# Designing a Minibinder for a DUF1697 Domain-Containing Protein

The most distinctive feature of this site is an asparagine at the start of a target helix, a polar side chain set right beside a proline. The target is a DUF1697 domain-containing protein from Pseudomonadota, and the binder is a 65-residue minibinder.

Target sequence: MPRPATPANPTSSAPQCVMLLRAINVGKRQLPMAALRELAGTLGFAHARTHLASGNLVAQVSGASDAAAKRLEQAITEHFGFHSDVIVRSADQWLRYLADNPFAKASAAEPNRVMLLLAKQAPAAQAAARLSERAVAGERIQAVRDGLWIHFPEGLGTSKLTPNLIDKSVGAPATARNWRTMQALAQMLSA

Starting design: MSAEDFTKEEKEEIKEAAKKLSLDELIDFSQMVYMKKMAKNPDQDLNLLTDPKSVEELKKELFGV

Structure prediction before any mutation:
């Protein structure tokens, strides 16, 4: 018997995207992943799946993905009482980031030490240079479209590239995920 | 990030280090403590939102002012 659930999914031909939620599940900003998946469903996102409590959502969305991300932001505010910027990328953009990773050897060896920071708008032109000035533990920063790759060769625990410094340098809402998470999300896009 | 993200021991460490710190230095110190904590959990993603109101609440909780 063929599996009717796959053909019965009305958005199975809709493009997939990755949505990264900024700064959830820290402090008072609590948003359980089951609640996030349920909320995405009420917005008409198909096959919504999450990865980790940091707020990584993969789903099929109809229409403009930026508009879908804004609807999710509004729904989060309405249902949970705080604002979270939602950074959205298409499946093709996501796979392009993986293919263009400038730190491939470090990523293979220590995937938790390579991060991609993605921004809602282009980071400030000087962001990579300003962060490099504070990279006292051998960190390397390389700009890409609407984001920054960051390699932490000594790990996060000795780095002075704090969230506050990164926010000030980038000047646009952004969030970062490590290479292990990026690969997991790519696998979810293939499922 | 907020005071709820820190253990009692971490809050005491922040209090001792922060006796001579400006608000910006307190934010940076608190975030370095948090990053050391995140390094022990390699699957935890970095959250980048920090706002001055959250830091003022942390200061009040840790220093009682």
């Amino acid at each position: 018997m063929p599996r009717p659930a796959t053909p019965a999914n009305p958005t199975s031909s809709a493009p997939q995207c990755v949505m990264l939620l900024r700064a959830i599940n820290v402090g008072k900003r609590q948003l359980p992943m089951a609640a996030l998946r349920e909320l995405a469903g009420t917005l008409g996102f198909a096959h919504a799946r999450t990865h980790l409590a940091s707020g990584n959502l993969v789903a099929q969305v109809s229409g403009a993905s930026d508009a879908a991300a804004k609807r999710l932001e509004q729904a989060i505010t309405e249902h949970f009482g705080f604002h979270s910027d939602v950074i959205v990328r298409s499946a093709d953009q996501w796979l392009r980031y993986l293919a263009d990773n400038p730190f491939a050897k470090a990523s293979a060896a220590e995937p938790n030490r390579v991060m991609l920071l993605l921004a809602k708008q282009a980071p400030a032109a000087q962001a990579a240079a300003r962060l490099s000035e504070r990279a006292v533990a051998g960190e390397r920063i390389q700009a890409v479209r609407d984001g920054l790759w960051i390699h932490f060769p000594e790990g996060l625990g000795t780095s002075k590239l704090t969230p506050n410094l990164i926010d000030k340098s980038v000047g646009a809402p952004a969030t970062a995920r490590n290479w292990r998470t990026m690969q997991a999300l790519a696998q979810m896009l293939s499922a | 990030m907020s005071a709820e993200d820190f253990t009692k021991e971490e809050k005491e460490e922040i209090k001792e280090a922060a006796k001579k710190l400006s608000l910006d230095e307190l934010i940076d110190f608190s975030q370095m403590v948090y990053m050391k904590k995140m390094a022990k959990n390699p699957d935890q993603d970095l959250n980048l939102l920090t706002d001055p109101k959250s830091v003022e609440e942390l200061k009040k909780e840790l220093f009682g002012v």

That asparagine is the target's Asn164, next to Pro163. In the starting design, three residues of the binder's helix 2 meet it: Ile27, Asp28 and Gln31. Further along, the binder's long loop runs past the target's Ala23, Arg177 and Arg180. Structures and outcomes alike are computed, not measured: each complex is a predicted model, judged at its binding interface.

## Helix 2 and the long loop

What happens when A18S + M35R + L49P changes helix 1, helix 2 and the long loop together?

Predicted affinity falls, and the starting design remains the best design so far. Met35 had packed on the target's Leu156, Leu161, Thr162 and Pro163, and Leu49 on Ala23 and Arg29, while Ala18 had no steady contact. The new model gives no dependable placement for the binder. A charged arginine probably suits Met35's largely hydrophobic surroundings poorly, but the three mutations are not separated.

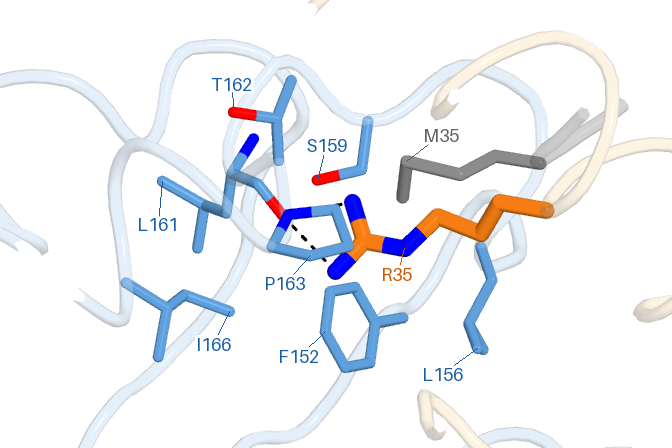
Close-up of M35R, with the old side chain gray, the new one orange and the target's residues, including Leu156, Leu161 and Pro163, blue. Only one of the repeated predictions is pictured each time, with dashes for its possible hydrogen bonds; some don't hold up in repeat predictions, and the text doesn't count them.

And if the loop mutation comes with a gentler helix change, I27L + L49P?

Predicted affinity holds about level, so neither mutation is carried forward. Leu27 still packs on the target's Asn164, as Ile27 did. Pro49 keeps Ala23 and Arg29 and adds Val26. Elsewhere, some contacts appear and others go. The likely reason for the small effect is that both swaps keep a hydrophobic side chain in place.

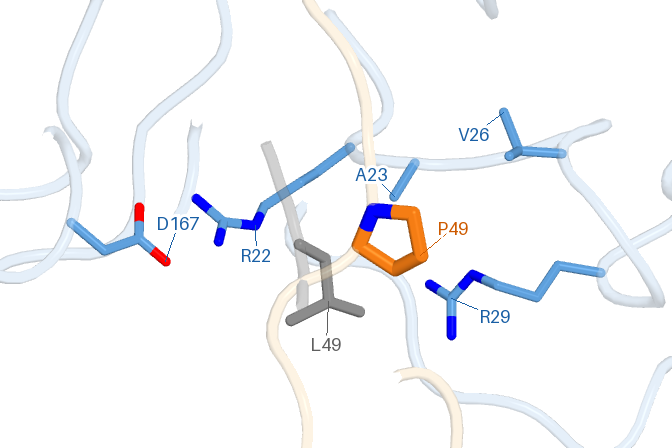
Close-up of L49P, with the target's Arg22, Ala23, Val26, Arg29 and Asp167.

Does Asp28, which hydrogen-bonds to Asn164 from helix 2, need its negative charge? The design to ask is D28N.

Predicted affinity is about the same, and the starting design stays in place. Asn28 keeps the hydrogen bond to the target's Asn164 and adds one to Thr162. Both partners are uncharged, so a polar side chain without a charge can plausibly do the same job.

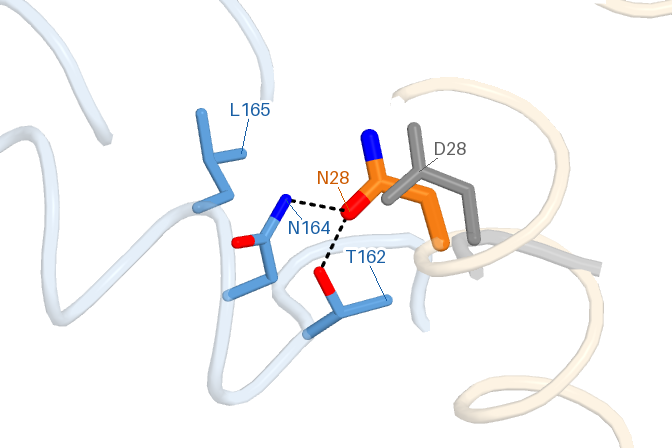
Close-up of D28N, with the target's Thr162, Asn164 and Leu165.

What if I27L and L49P return with a third mutation in the loop, as I27L + Q44F + L49P?

Predicted affinity rises, and all three mutations are carried forward in the new best design so far. Gln44 had only come near the target's Asn178; Phe44 packs on Leu156, and its backbone hydrogen-bonds to Asn178. Leu27 and Pro49 behave as they did before. Since that pair alone left predicted affinity level, the gain points to Q44F, probably because an aromatic ring offers Leu156 a broad hydrophobic surface.

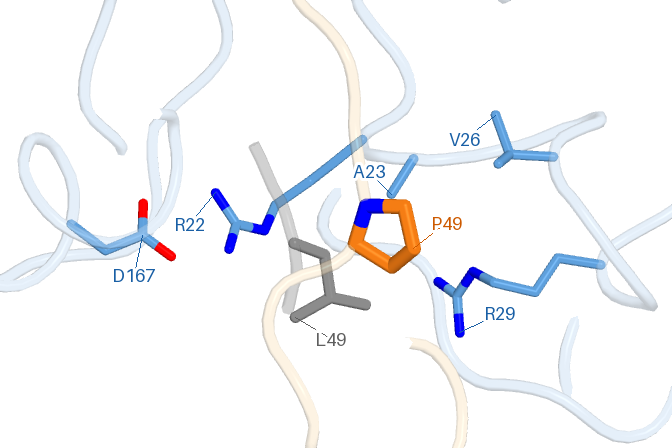
Close-up of L49P in this design, with the target's Arg22, Ala23, Val26, Arg29 and Asp167.

How does the interface respond to D28N + Q31V + P49G, two mutations on helix 2 and one in the loop?

Predicted affinity falls sharply, and the best design so far is unchanged. Before, Asp28 hydrogen-bonded to the target's Thr162 and Asn164, the Gln31 side chain reached the backbone of Asn164, and Pro49 packed on Ala23, Val26 and Arg29. No dependable placement is left in the model. D28N was harmless alone in the starting design, so suspicion falls on the other two. Valine cannot make glutamine's side-chain hydrogen bond, which may be part of the cost.

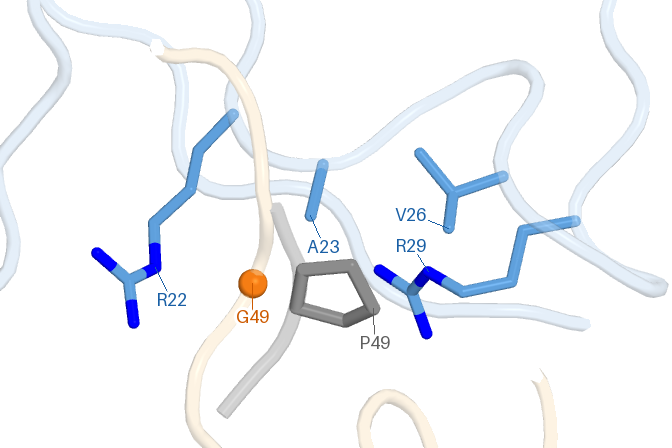
Close-up of P49G, with the target's Arg22, Ala23, Val26 and Arg29.

## The loop beside Arg177 and Asn178

What do K36P, near the end of helix 2, and D45A, in the loop, do together?

Predicted affinity drops by a large margin, and neither mutation is kept. Lys36 had packed on the target's Gly157. Asp45 had hydrogen-bonded to Ser54, Thr181 and the backbone of Asn178, while packing on Arg177. The mutant binder is not placed with any confidence. Proline tends to disrupt a helix and alanine cannot replace aspartate's hydrogen bonds, so either mutation could be responsible.

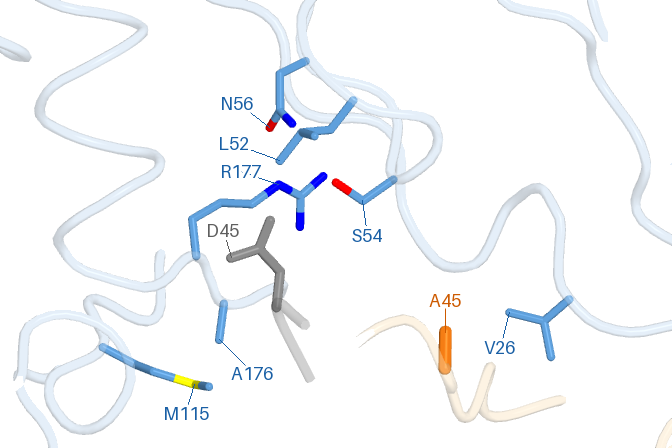
Close-up of D45A, laid onto the earlier design's pose, with the target's Ser54, Met115, Ala176 and Arg177 among the residues drawn.

Can the loop and helix 3 take F44T + N47Q + E57Q?

Predicted affinity falls steeply, and the best design so far stands. Phe44 had packed on the target's Leu156. Asn47 had hydrogen-bonded to Thr175 and to the backbones of Leu21, Ala23 and Ser54, and Glu57 had packed on Lys28. The model no longer settles on a binding position. Threonine lacks phenylalanine's ring, a plausible loss beside Leu156, though the shares of the three mutations remain unknown.

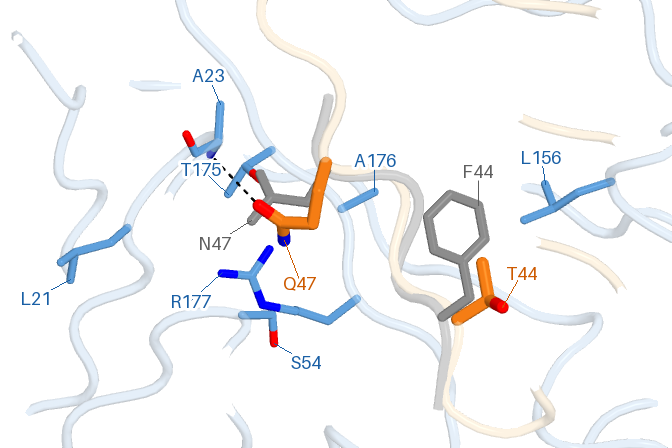
Close-up of N47Q and F44T, with the target's Leu21, Ala23, Ser54, Leu156 and Thr175 among the residues drawn.

## Around Asn164 and Leu156

What follows from L27T on helix 2 and T50S at the end of the loop?

Predicted affinity rises, and both mutations join the best design so far. Thr27 still packs on the target's Asn164. Ser50, however, is merely close to Arg22 and Asn164, whereas Thr50 had hydrogen-bonded to Arg22 and Asp167. The binder's Met32 gains packing on Thr162. These contacts do not clearly explain the gain. Threonine's polarity may suit Asn164 better than leucine did, but the pair is never split.

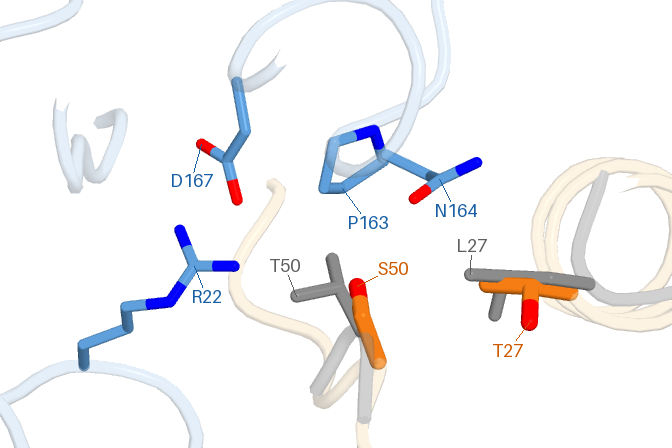
Close-up of T50S and L27T, with the target's Arg22, Pro163, Asn164 and Asp167.

What becomes of helix 2 when Q31R + A39N alters two of its contact positions?

Predicted affinity falls heavily, and both mutations are dropped. Gln31 had packed on the target's Thr162 and Pro163, with its side chain hydrogen-bonded to the backbone of Asn164. Ala39 had packed on Leu156. Neither new side chain has a reliable position in the model. Arginine is longer than glutamine and charged, so it may not fit the same space, but this design alone cannot say which mutation matters.

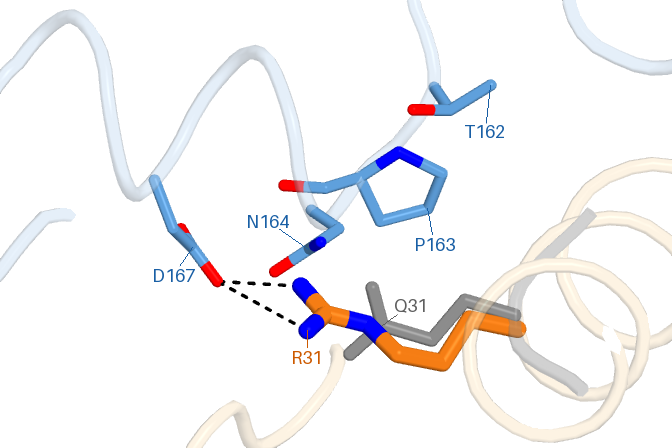
Close-up of Q31R, with the target's Thr162, Pro163, Asn164 and Asp167.

## From Gly157 and Arg180 to helix 3

How does the design fare with K36E on helix 2, P42M at the start of the loop and L58F on helix 3?

Predicted affinity is much lower, and the best design so far does not change. Lys36 had packed on the target's Gly157. Pro42 had packed on Arg180, with a backbone hydrogen bond to Asn178, and Leu58 had lain close to Val26. The binder loses its dependable placement. Replacing rigid proline with flexible methionine may unsettle the loop, but the blame cannot be divided among the three.

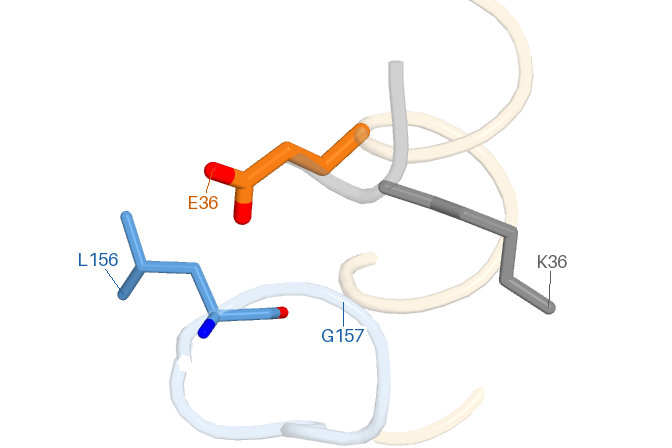
Close-up of K36E, laid onto the earlier design's pose, with the target's Leu156 and Gly157.

What if position 42 becomes a compact, branched residue instead, in P42V + L58F + E61K?

Predicted affinity again falls far, and nothing is carried forward. The same contacts at Pro42 and Leu58 are at stake, and Glu61 on helix 3 had come just within reach of the target's Gly27. No trustworthy pose emerges. Lysine at 61 puts a positive charge near the target's Lys28 and Arg29, a likely source of repulsion, though P42V and L58F may contribute as well.

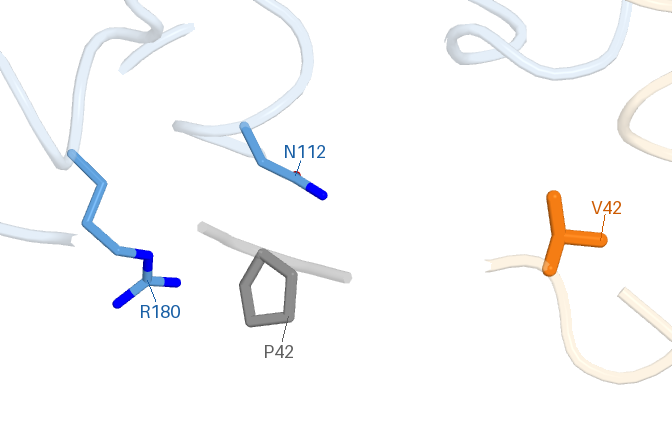
Close-up of P42V, laid onto the earlier design's pose, with the target's Asn112 and Arg180.

Position 39 faces the target's Leu156 from helix 2. What does A39N do on its own?

Predicted affinity stays about the same, and Ala39 is retained. Asn39 gives up the packing on Leu156, but its side chain hydrogen-bonds to the backbones of Leu156 and Gly157, and it packs on Gly157. The new polar contacts probably offset the lost hydrophobic one. Because A39N is tolerated here, the collapse of Q31R + A39N points towards Q31R, or towards the two in combination.

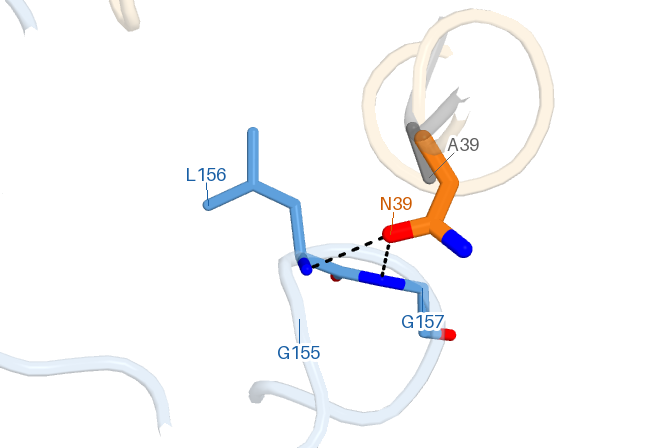
Close-up of A39N, with the target's Gly155, Leu156 and Gly157.

Is the charge on Asp43, in the loop, worth keeping? D43N removes it.

Predicted affinity barely moves, and Asp43 stays. Both versions pack on the target's Leu52. Aspartate and asparagine are close in size, which probably explains why that contact survives. The starting design also showed a salt bridge from Asp43 to Arg180, but this comparison gives no sign that the charge is essential.

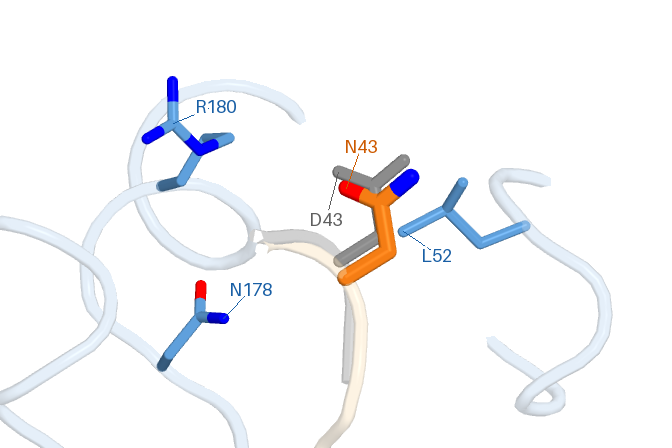
Close-up of D43N, with the target's Leu52, Asn178 and Arg180.

How much does one carbon of length matter on helix 3, in E61D?

Predicted affinity falls, and Glu61 is kept. Glu61 had only a marginal contact with the target's Gly27, and Asp61 has no steady contact at all. The binder's own Ser54 gains a hydrogen bond to the target's Arg29, without rescuing the design. The charge is unchanged, so the shorter reach is the likelier reason, although so slight a contact explains the result only in part.

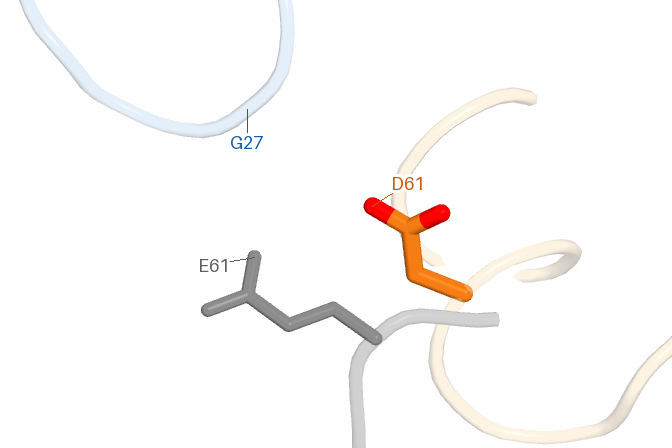
Close-up of E61D, with the target's Gly27.

## The long loop again

Pro49 packs on the target's Ala23, Val26 and Arg29. What does a large aromatic residue do there, in P49Y?

Predicted affinity falls, so Pro49 remains. Tyr49 keeps Val26 but loses Ala23 and Arg29. Its neighbors shift too: Asn47 loses its hydrogen bond to the backbone of Leu21 and its packing on Arg22, and Leu48 leaves Val26. A few contacts appear elsewhere, including Gln31 on Asn164. Tyrosine is probably too bulky for the space that compact proline fills.

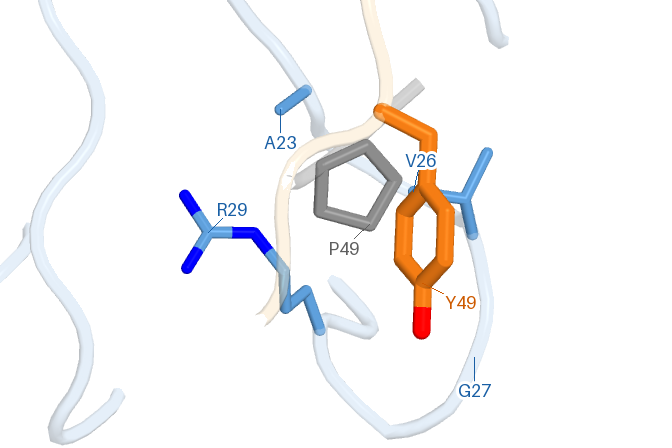
Close-up of P49Y, with the target's Ala23, Val26, Gly27 and Arg29.

What happens when D28F on helix 2 is paired with L46K in the loop?

Predicted affinity falls by a wide margin, and both mutations are left out. Asp28 had hydrogen-bonded to the target's Thr162 and Asn164, and Leu46 had packed on Met115 and Pro163. The binder has no settled pose in the model. Phenylalanine cannot make those side-chain hydrogen bonds, and lysine brings a charge to a hydrophobic spot. Either change could be costly, and the design does not separate them.

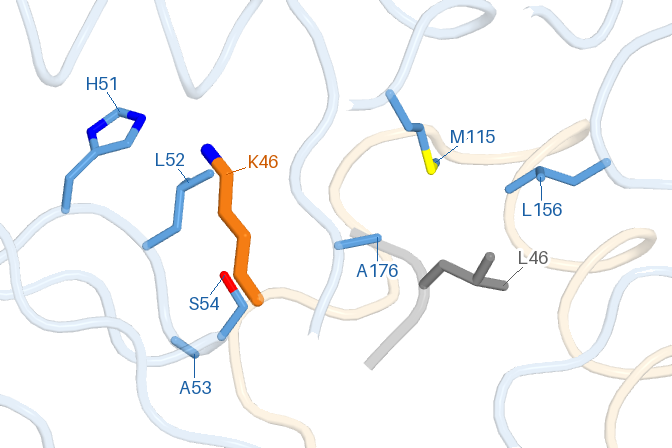
Close-up of L46K, laid onto the earlier design's pose, with the target's Leu52, Met115, Leu156 and Ala176 among the residues drawn.

Asp45 is bonded to several target residues at once. Can a longer acid replace it, as in D45E?

Predicted affinity is essentially unchanged, and Asp45 stays. Glu45 still hydrogen-bonds to the target's Thr181 and to the backbone of Asn178, and it packs on Ser54, Arg177 and Asn178. It loses the hydrogen bond to Ser54, and the binder's Met35 no longer packs on Leu156. Keeping the acidic group probably preserves most of what this position provides.

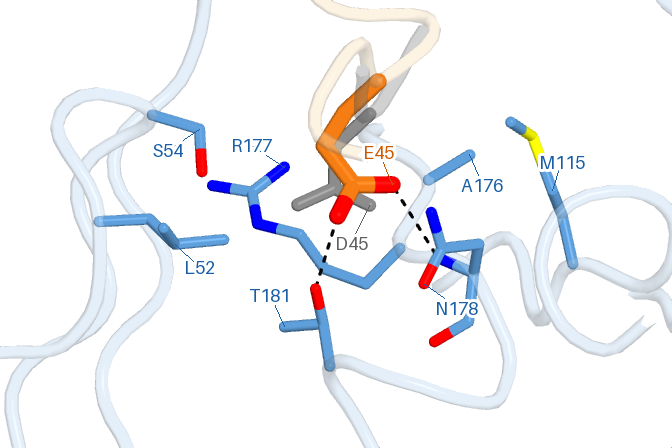
Close-up of D45E, with the target's Ser54, Arg177, Asn178 and Thr181 among the residues drawn.

## Position 30 on helix 2

Ser30 has no steady contact with the target. What, then, does S30V do?

Predicted affinity rises, and Val30 enters the best design so far. Valine does not touch the target either. Around it, Gln31 gains packing on the target's Asn164, and Tyr34 and Leu58 both gain packing on Val26, while Asp28 loses its packing on Asn164. Any benefit must therefore be indirect, and the contacts do not show how it arises.

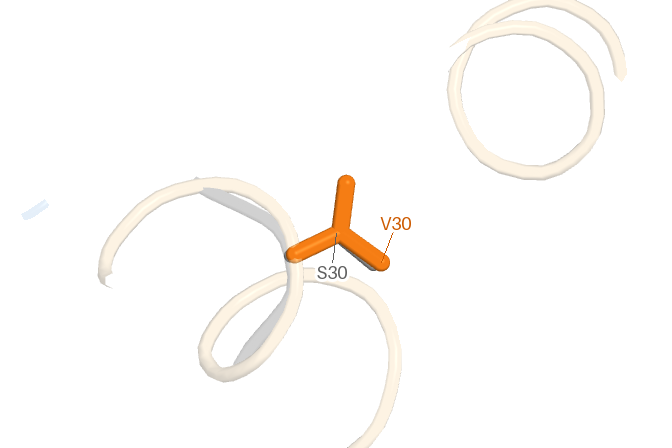
Close-up of S30V, with no target residue close enough to be drawn.

With that, the best design overall carries I27T, S30V, Q44F, L49P and T50S relative to the start. Its predicted affinity is far higher than the starting design's, and its predicted interface is confident.

Final design: MSAEDFTKEEKEEIKEAAKKLSLDELTDFVQMVYMKKMAKNPDFDLNLPSDPKSVEELKKELFGV

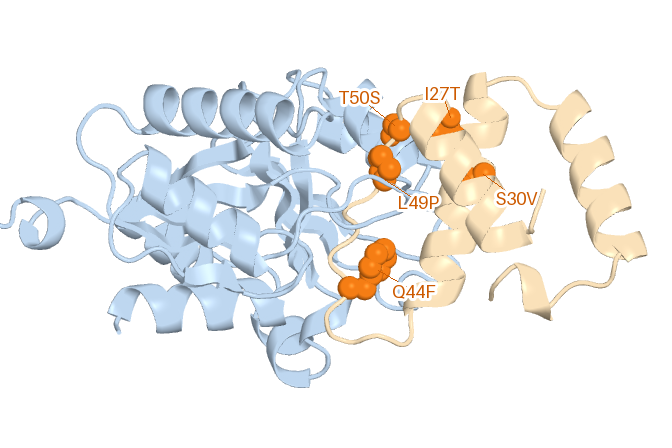
The whole final complex, with the target pale blue, the binder pale orange and the side chains that differ from the start shown as orange spheres.

## What this target wants from a binder

Along helix 2, the predictions favor polar side chains near the target's Thr162 and Asn164. Gln31 is the one to protect: both designs that replace it fail badly, though always alongside other mutations. Position 28 accepts aspartate or asparagine, and threonine at 27 belongs to a pair that helps. Asp24 forms a modelled salt bridge with Lys168, but it is never tested. Near Leu156, position 35 appears to want a hydrophobic residue, while position 39 tolerates alanine or asparagine.

In the long loop, the predictions favor an aromatic residue at 44 against Leu156, an acid at 45 near Arg177 and Thr181, and a hydrophobic residue at 46 against Met115 and Pro163. Asn47 is worth keeping for its many hydrogen bonds, although its one replacement is not isolated. Proline looks best kept at 42, with the same caution. At 49, proline suits the surface by Ala23, Val26 and Arg29, and tyrosine is worse.

On helix 3, glutamate at 61 is favored over the shorter aspartate, and a positive charge facing Lys28 and Arg29 is a poor bet. Across the site, the things to avoid are charge in the hydrophobic spots, proline within helix 2, and the loss of side chains that hydrogen-bond to the target's backbone. Position 30 adds a last lesson: a residue that never touches the target can still change the prediction.